# An Antibody Fv and Its Interface with a Helix-Turn-Helix Protein

The target was a helix-turn-helix type 11 domain-containing protein from Fulvivirga.

Target sequence: MKFEQYLKNIERLDQLIRLKNTGCPDSLASRLHLSRSTLYRYLDLMKSMGAPITYDLFRESFIYEYPVNFAMGFHEVYCPEEHPFCLEANTF

Starting Fv: VH: EVQLVQSGAEVKKPGSSVKVSCKASGYSVTSSVMHWVRQAPGQSLEWIGYIFPILSVKDYNQKFKNRATLTVDNPTNTAYMELSSLRSEDTAFYYCVNSMDDPPYWGQGTLVTVSS VL: DIQLTQSPSTLSASVGDRVTITCRASESIDDDGDNDLTWFQQKPGKAPKLLMYAASNLESGVPSRFSGSGSGTEFTLTISSLQPDDFATYYCQQDFFINWSFGQGTKVEVK

Predicted starting complex, target first:
Amino acid sequence: MKFEQYLKNIERLDQLIRLKNTGCPDSLASRLHLSRSTLYRYLDLMKSMGAPITYDLFRESFIYEYPVNFAMGFHEVYCPEEHPFCLEANTF
Amino acid sequence: EVQLVQSGAEVKKPGSSVKVSCKASGYSVTSSVMHWVRQAPGQSLEWIGYIFPILSVKDYNQKFKNRATLTVDNPTNTAYMELSSLRSEDTAFYYCVNSMDDPPYWGQGTLVTVSS
Amino acid sequence: DIQLTQSPSTLSASVGDRVTITCRASESIDDDGDNDLTWFQQKPGKAPKLLMYAASNLESGVPSRFSGSGSGTEFTLTISSLQPDDFATYYCQQDFFINWSFGQGTKVEVK
Repeated sequence: MKFEQYLKNIERLDQLIRLKNTGCPDSLASRLHLSRSTLYRYLDLMKSMGAPITYDLFRESFIYEYPVNFAMGFHEVYCPEEHPFCLEANTF
Repeated sequence: EVQLVQSGAEVKKPGSSVKVSCKASGYSVTSSVMHWVRQAPGQSLEWIGYIFPILSVKDYNQKFKNRATLTVDNPTNTAYMELSSLRSEDTAFYYCVNSMDDPPYWGQGTLVTVSS
Repeated sequence: DIQLTQSPSTLSASVGDRVTITCRASESIDDDGDNDLTWFQQKPGKAPKLLMYAASNLESGVPSRFSGSGSGTEFTLTISSLQPDDFATYYCQQDFFINWSFGQGTKVEVK
């Protein structure tokens, strides 16, 4: 259960941060049914995974400093036509 | 159903390394968090660290951070704990612990003896 | 890092005594009412045995004389009437957020 809970909360945080719609730390923690301490542990974990999280005082939101993706599951491999290793995959 | 089977006992010299394996069955090592714990004879339990494979994250007890390495091998469904620069104080039972469910499943333990 | 400190380190008791062991966390492990504090029993030469999980939940097959309570930073394990099988070392463990800690143990021995 904890394993699934970690993944669920990270996914929710990613969605809210990406949309720049988290609210202040106390509001975000309350919304997720987390303590403030647990919220910051999730944010620190996401930062250790490479998420460039910072807090925007004007928006009152955590945001990504630059575009990133967090994705779990199976994903189609995208191969730009100009990439050498993908030329055969892109020939139609 | 869920089982964690660890490698056999090892005797090591000071300054060497040990790599303990933990083969999982009944689930994939990528579908849970794997912890490593040790206990020296007559001493307290010590947490070594965890590996969270699906997130590509791991962390260690600060005591072991420069000497311990946790890995998984997905094709063989096996987790590994490597401890380097061994000292006599590292003589202990080493356990892998799966935290998939409450309560966690424990491996049977691996005795590592470090003797000069 | 969350440190767990048990008290007492050693406890001498007789069969029939009420025994209380305390585990104190260096910071709160309360997560919106959930307290992932586990108690283990260990006898010499044997692996640790799970007694309690989530601070107050008794593991299946564990006698009802064992009970757990507490939240935040202070937790207790109580044995209501000590039996000969209960002389052992007891450990607390926290699983607040992925990283684990263990208490140093409390040895319950024959008076």

All structures and binding effects described here were predicted by computation, and none was measured in a laboratory.

## Contact loops of the two chains

The first variant carried L:Asp31Tyr (H: and L: mark the binder's sequentially numbered heavy and light chains; target residues have no prefix). This CDR-L1 aspartate had hydrogen-bonded to Thr38. With tyrosine, the binder was expected to bind far less tightly than the template, meaning the best design so far. No reliable pose emerged, perhaps because a bulky ring could not replace a short polar contact.

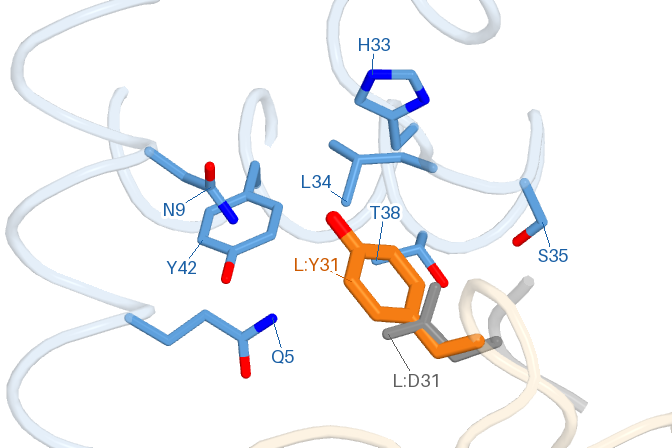
L:Asp31Tyr is overlaid on the template's pose, with the old side chain gray, the new one orange, and target residues including Ser35 and Thr38 blue. Here and below, any dashes link polar atoms that lie close in one sampled model; a bond that most other predictions lack is treated as absent in the text.

The pair H:Phe52Leu/H:Ile54Val altered CDR-H2, where both original residues lay against Phe3 and Leu7, and the phenylalanine also met Tyr6. The predicted verdict was strongly destabilizing for binding. The new contacts were uncertain, but both changes trimmed nonpolar surface, probably leaving this target helix less well covered.

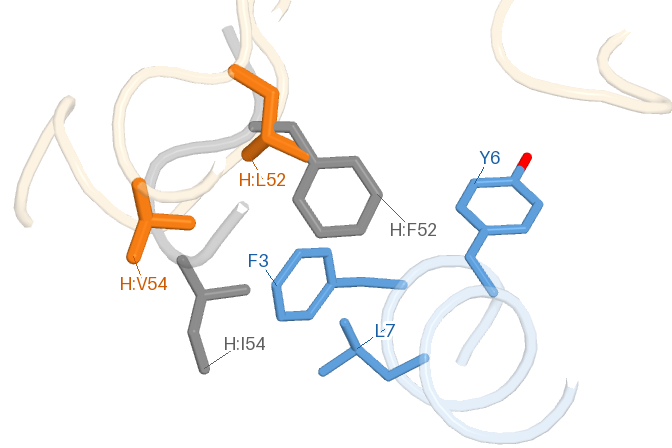
H:Phe52Leu/H:Ile54Val is shown beside target Phe3, Tyr6 and Leu7.

In CDR-L3, L:Phe97Ala replaced a ring that sat among Tyr6, Arg41, Tyr42 and Leu45. Put simply, the change made the modelled binder hold the target far less tightly. The complex could not be placed with confidence; a methyl group presumably could not span two helices as the ring had.

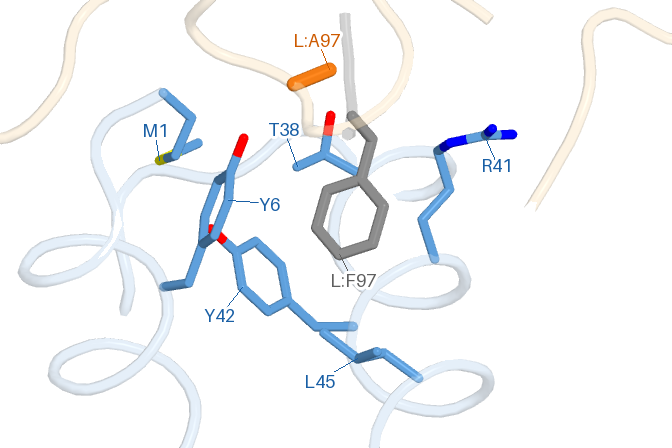
L:Phe97Ala appears with target residues including Tyr6, Arg41, Tyr42 and Leu45.

H:Ser31Ala/L:Asp31Ser changed a serine that grazed Phe3 and the aspartate bonded to Thr38. When binding was computed, the variant bound less strongly than the template. Its pose was unresolved. The light-chain serine may have lacked the reach or charge of aspartate, although neither change was tested alone.

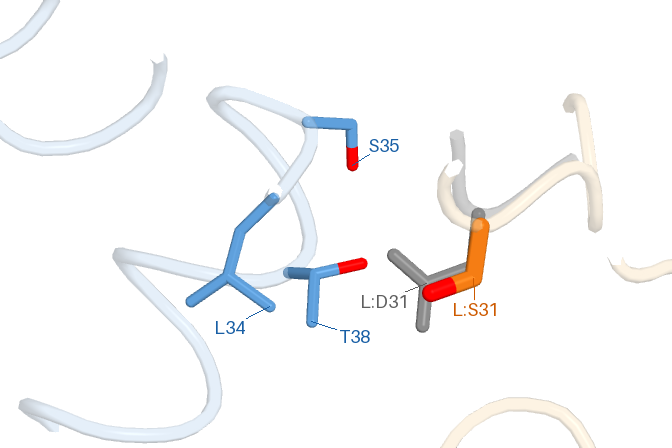
L:Asp31Ser is superimposed on the template's pose near target Leu34, Ser35 and Thr38.

Next came H:Leu55Phe/L:Asp32Asn. The leucine had nestled among Leu7, Ile10, Met49 and Phe70, while the aspartate rested on His33. This variant was predicted to bind less avidly than the template. Without a dependable structure, crowding by the larger ring and loss of charge beside His33 both remained plausible causes.

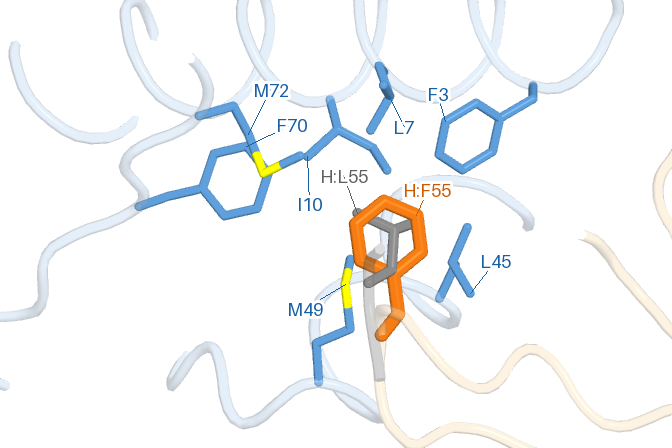
H:Leu55Phe is drawn among target residues including Leu7, Ile10, Met49 and Phe70.

L:Phe97Val revisited the ring between Tyr6, Arg41, Tyr42 and Leu45. With valine there, the binder was expected to bind much less tightly, and its placement was uncertain. Together with the alanine result, this suggested that the site needed size, and possibly aromatic character, as well as hydrophobicity.

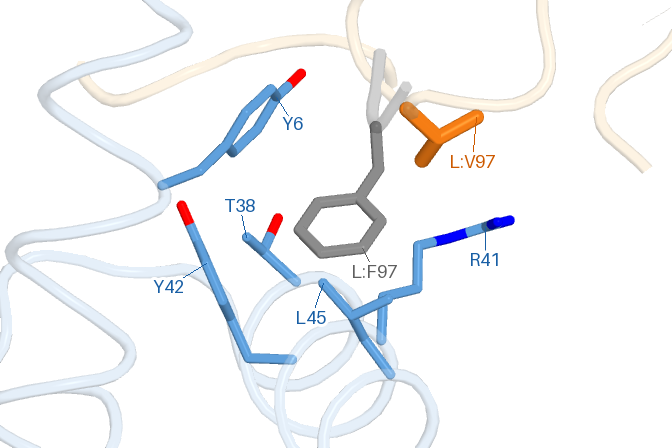
L:Phe97Val is laid onto the template's pose with target Tyr6, Thr38, Arg41, Tyr42 and Leu45.

## The CDR-H1 rim and the central contacts

H:Ser32Gly removed a CDR-H1 side chain at a position that only brushed Phe3. The computed verdict was stabilizing for binding, and this variant became the template. Glycine touched Phe3 just as lightly, but in the other chain L:Asp31 gained a hydrogen bond to the Ser35 backbone. Local contacts did not explain the gain; glycine's backbone freedom may have let the Fv settle differently.

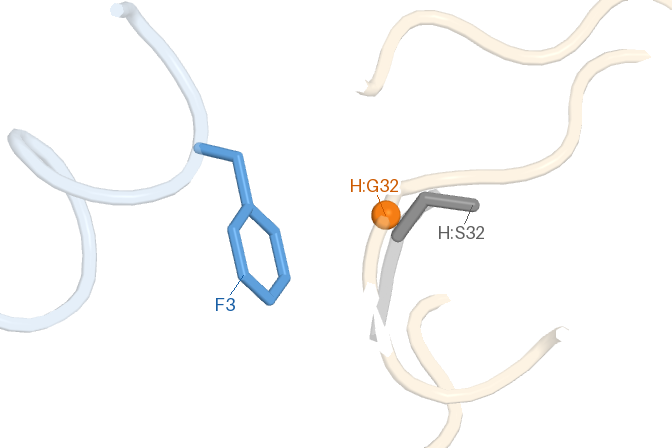
H:Ser32Gly is shown next to target Phe3.

Nearby, H:Thr30Arg replaced another residue in marginal contact with Phe3. In short, the change was predicted to loosen the binder's hold greatly. No trustworthy pose resulted, and so slight an original contact did not account for the loss. A long, positive side chain might have disturbed the loop.

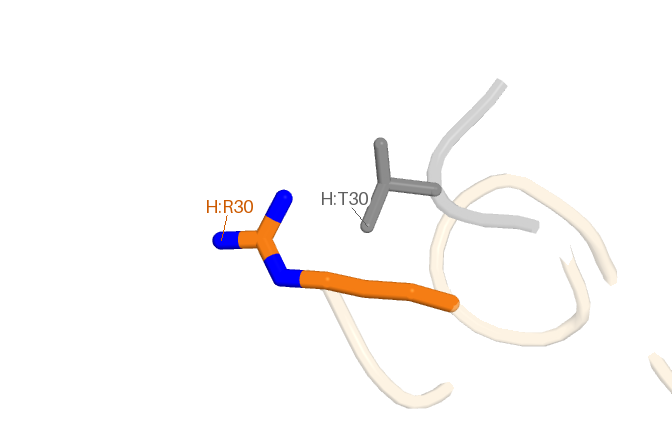
H:Thr30Arg appears with no target residue close enough to be drawn.

H:Leu55Asp/L:Phe96Ile involved both chains. In the template, the leucine contacted Leu7, Met49 and Phe70, while the phenylalanine lay against Ser37 and Arg41 and made a backbone hydrogen bond with Lys2. Assessed computationally, the variant bound far less strongly than the template. Its contacts could not be assigned. Burying a carboxylate among nonpolar residues was probably costly, and losing the ring may have added to that cost.

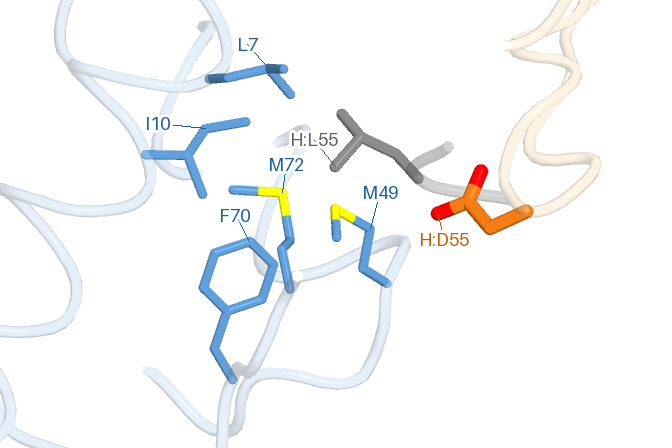
H:Leu55Asp is overlaid on the template's pose amid target Leu7, Ile10, Met49, Phe70 and Met72.

In H:Ser31Gly/H:Val57Leu, the original serine had skimmed Phe3 and the valine had pressed against Leu45 and Met49. The variant was predicted to bind far less avidly than the template and had no well-defined pose. Leucine may have been too long for the site, or a second consecutive glycine may have made CDR-H1 too flexible.

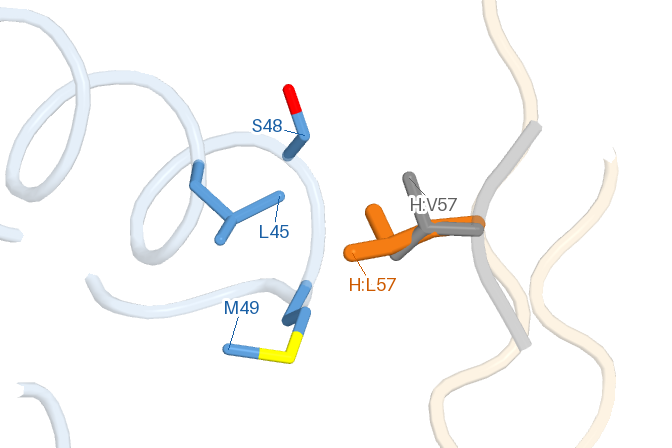
H:Val57Leu is shown with target Leu45, Ser48 and Met49.

## Around the light-chain loops

L:Asp32Glu/L:Phe96Asp lengthened the acid now touching His33 and Leu34 and replaced the ring beside Ser37 and Arg41. With these changes, the binder was expected to bind far less tightly. The geometry remained in doubt. Any attraction between the new aspartate and Arg41 apparently failed to offset the missing ring, the longer acid, or both.

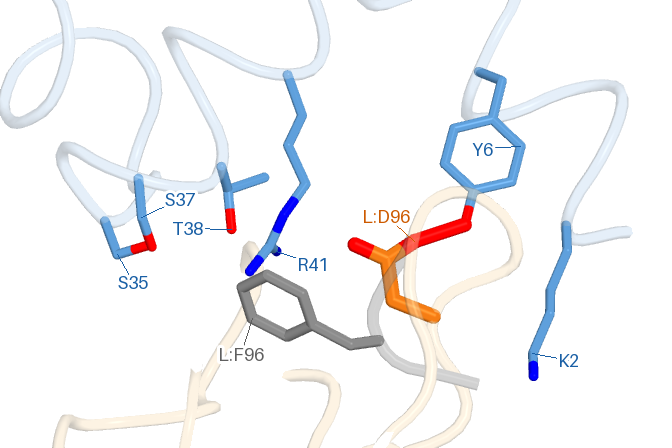
L:Phe96Asp appears with target residues including Lys2, Ser37, Thr38 and Arg41.

L:Asp31Val replaced an aspartate that by now hydrogen-bonded to Thr38 and to both the side chain and backbone of Ser35. The change was predicted to be strongly destabilizing for binding, and no convincing pose was found. Valine's side chain could form none of those bonds. Like the tyrosine and serine variants, this one pointed to a preference for a compact carboxylate.

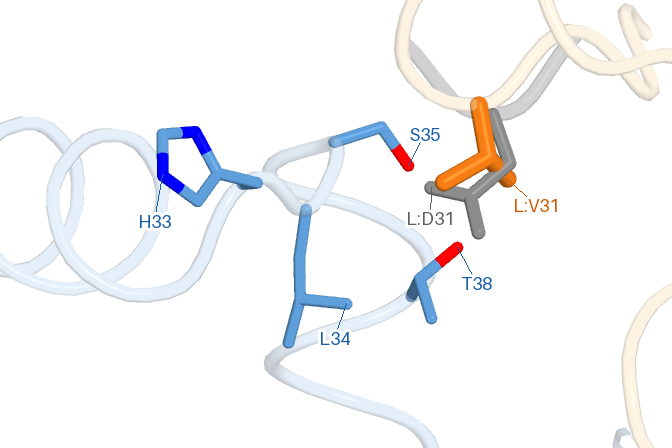
L:Asp31Val is superimposed on the template's pose beside target His33, Leu34, Ser35 and Thr38.

L:Ile98Leu exchanged isomers at a residue that leaned on Tyr6 and hydrogen-bonded to it through the backbone. Put simply, the change made the modelled binder grip more tightly, and it joined H:Ser32Gly in the template. Leucine kept both interactions and also reached Leu45, although L:Asp95 lost its packing against Lys2. Moving the branch point outward probably improved the hydrophobic fit.

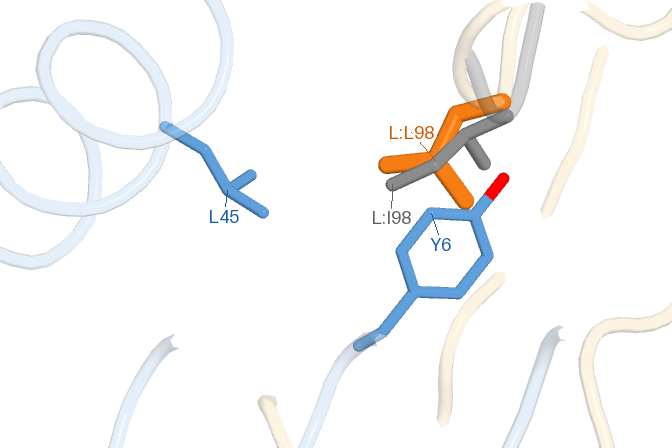
L:Ile98Leu is drawn with target Tyr6 and Leu45.

L:Asp36Ile altered a residue that lay against Lys2 and formed a salt bridge with it. In the binding calculation, the variant bound much less strongly than the template. Its position on the target was unclear, but isoleucine presumably deprived the lysine of a countercharge.

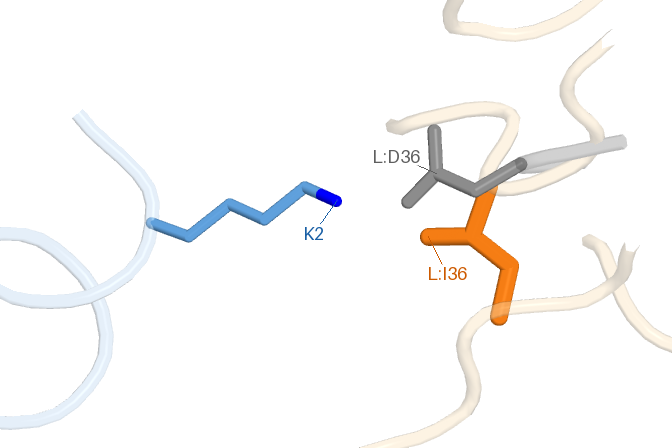
L:Asp36Ile is shown beside target Lys2.

H:Ile54Tyr/L:Phe96Tyr introduced two tyrosines. The isoleucine had touched Phe3 and Leu7; the phenylalanine had met Ser37, Thr38 and Arg41, besides its backbone bond with Lys2. The variant was predicted to bind about as well as the template, which was retained. H:Tyr54 kept the old contacts and added packing against Met72 and a hydrogen bond to its backbone. L:Tyr96 gained hydrogen bonds to Ser35, Ser37 and Thr38. These additions brought no clear benefit, perhaps because accommodating the new groups carried an offsetting cost.

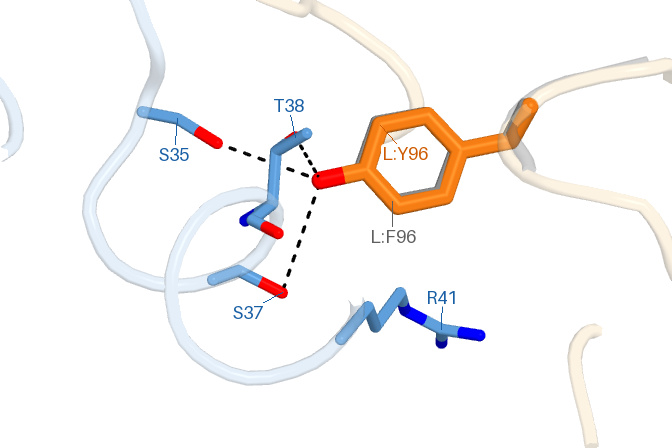
L:Phe96Tyr is shown with target Ser35, Ser37, Thr38 and Arg41, with the template laid onto the variant's pose.

H:Ser31Asp/L:Phe96Tyr combined the same change at the ring near Ser37, Thr38 and Arg41 with replacement of the serine that grazed Phe3. With this pair, the binder was expected to bind more tightly, and both changes were kept. H:Asp31 still scarcely met Phe3. L:Tyr96 preserved the Lys2 bond and Arg41 packing while hydrogen-bonding to Ser35, Ser37, and the side chain and backbone of Thr38. Its hydroxyl seemed well matched to this polar patch, but neither change was isolated, so the credit belonged to the pair.

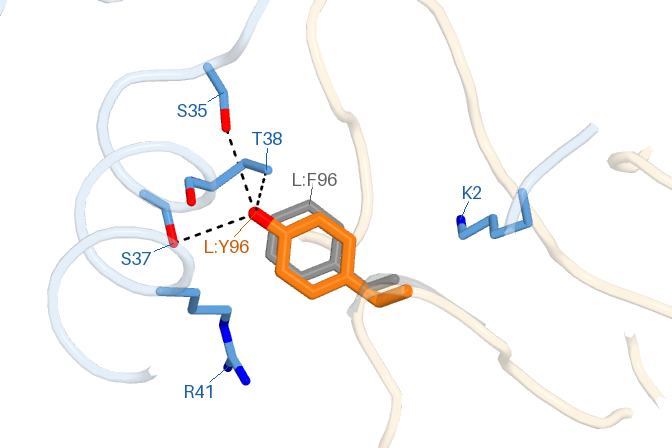
L:Phe96Tyr appears with target Lys2, Ser35, Ser37, Thr38 and Arg41.

## The interface as a whole

The best design carried H:Ser31Asp/H:Ser32Gly/L:Phe96Tyr/L:Ile98Leu. It was predicted to bind far better than the starting Fv, with moderate confidence in the modelled interface.

Final Fv: VH: EVQLVQSGAEVKKPGSSVKVSCKASGYSVTDGVMHWVRQAPGQSLEWIGYIFPILSVKDYNQKFKNRATLTVDNPTNTAYMELSSLRSEDTAFYYCVNSMDDPPYWGQGTLVTVSS VL: DIQLTQSPSTLSASVGDRVTITCRASESIDDDGDNDLTWFQQKPGKAPKLLMYAASNLESGVPSRFSGSGSGTEFTLTISSLQPDDFATYYCQQDYFLNWSFGQGTKVEVK

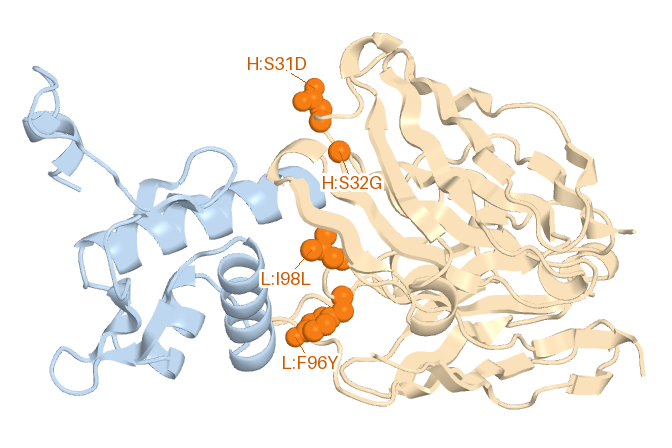
The final complex is shown with the target pale blue, the binder pale orange, and side chains that differ from the start as orange spheres.

The predictions favored a closely fitted hydrophobic center. H:Phe52 and H:Ile54 covered Phe3 and Leu7, while the aliphatic H:Leu55 and H:Val57 met the surface around Met49. The light chain bridged Tyr6 and Leu45, best with a large aromatic ring at L:97 and leucine at L:98.

Around that center, the predictions favored specific polar partners: aspartate at L:31 for Ser35 and Thr38, and aspartate at L:36 for Lys2. L:Glu27 formed a salt bridge with Arg41 but was never varied. Tyrosine at L:96, offering both a ring and a hydroxyl, was favored in combination with aspartate at H:31, and glycine was preferred at H:32 despite its marginal contact.

The clearest things to avoid, by these predictions, were shrinking L:Phe97, replacing L:Asp31 or L:Asp36 with hydrophobic residues, and placing arginine at H:30. Paired changes argued less directly against trimming H:Phe52 and H:Ile54, enlarging H:Leu55 or H:Val57, putting a charge at H:55, altering L:Asp32, and removing the ring at L:96.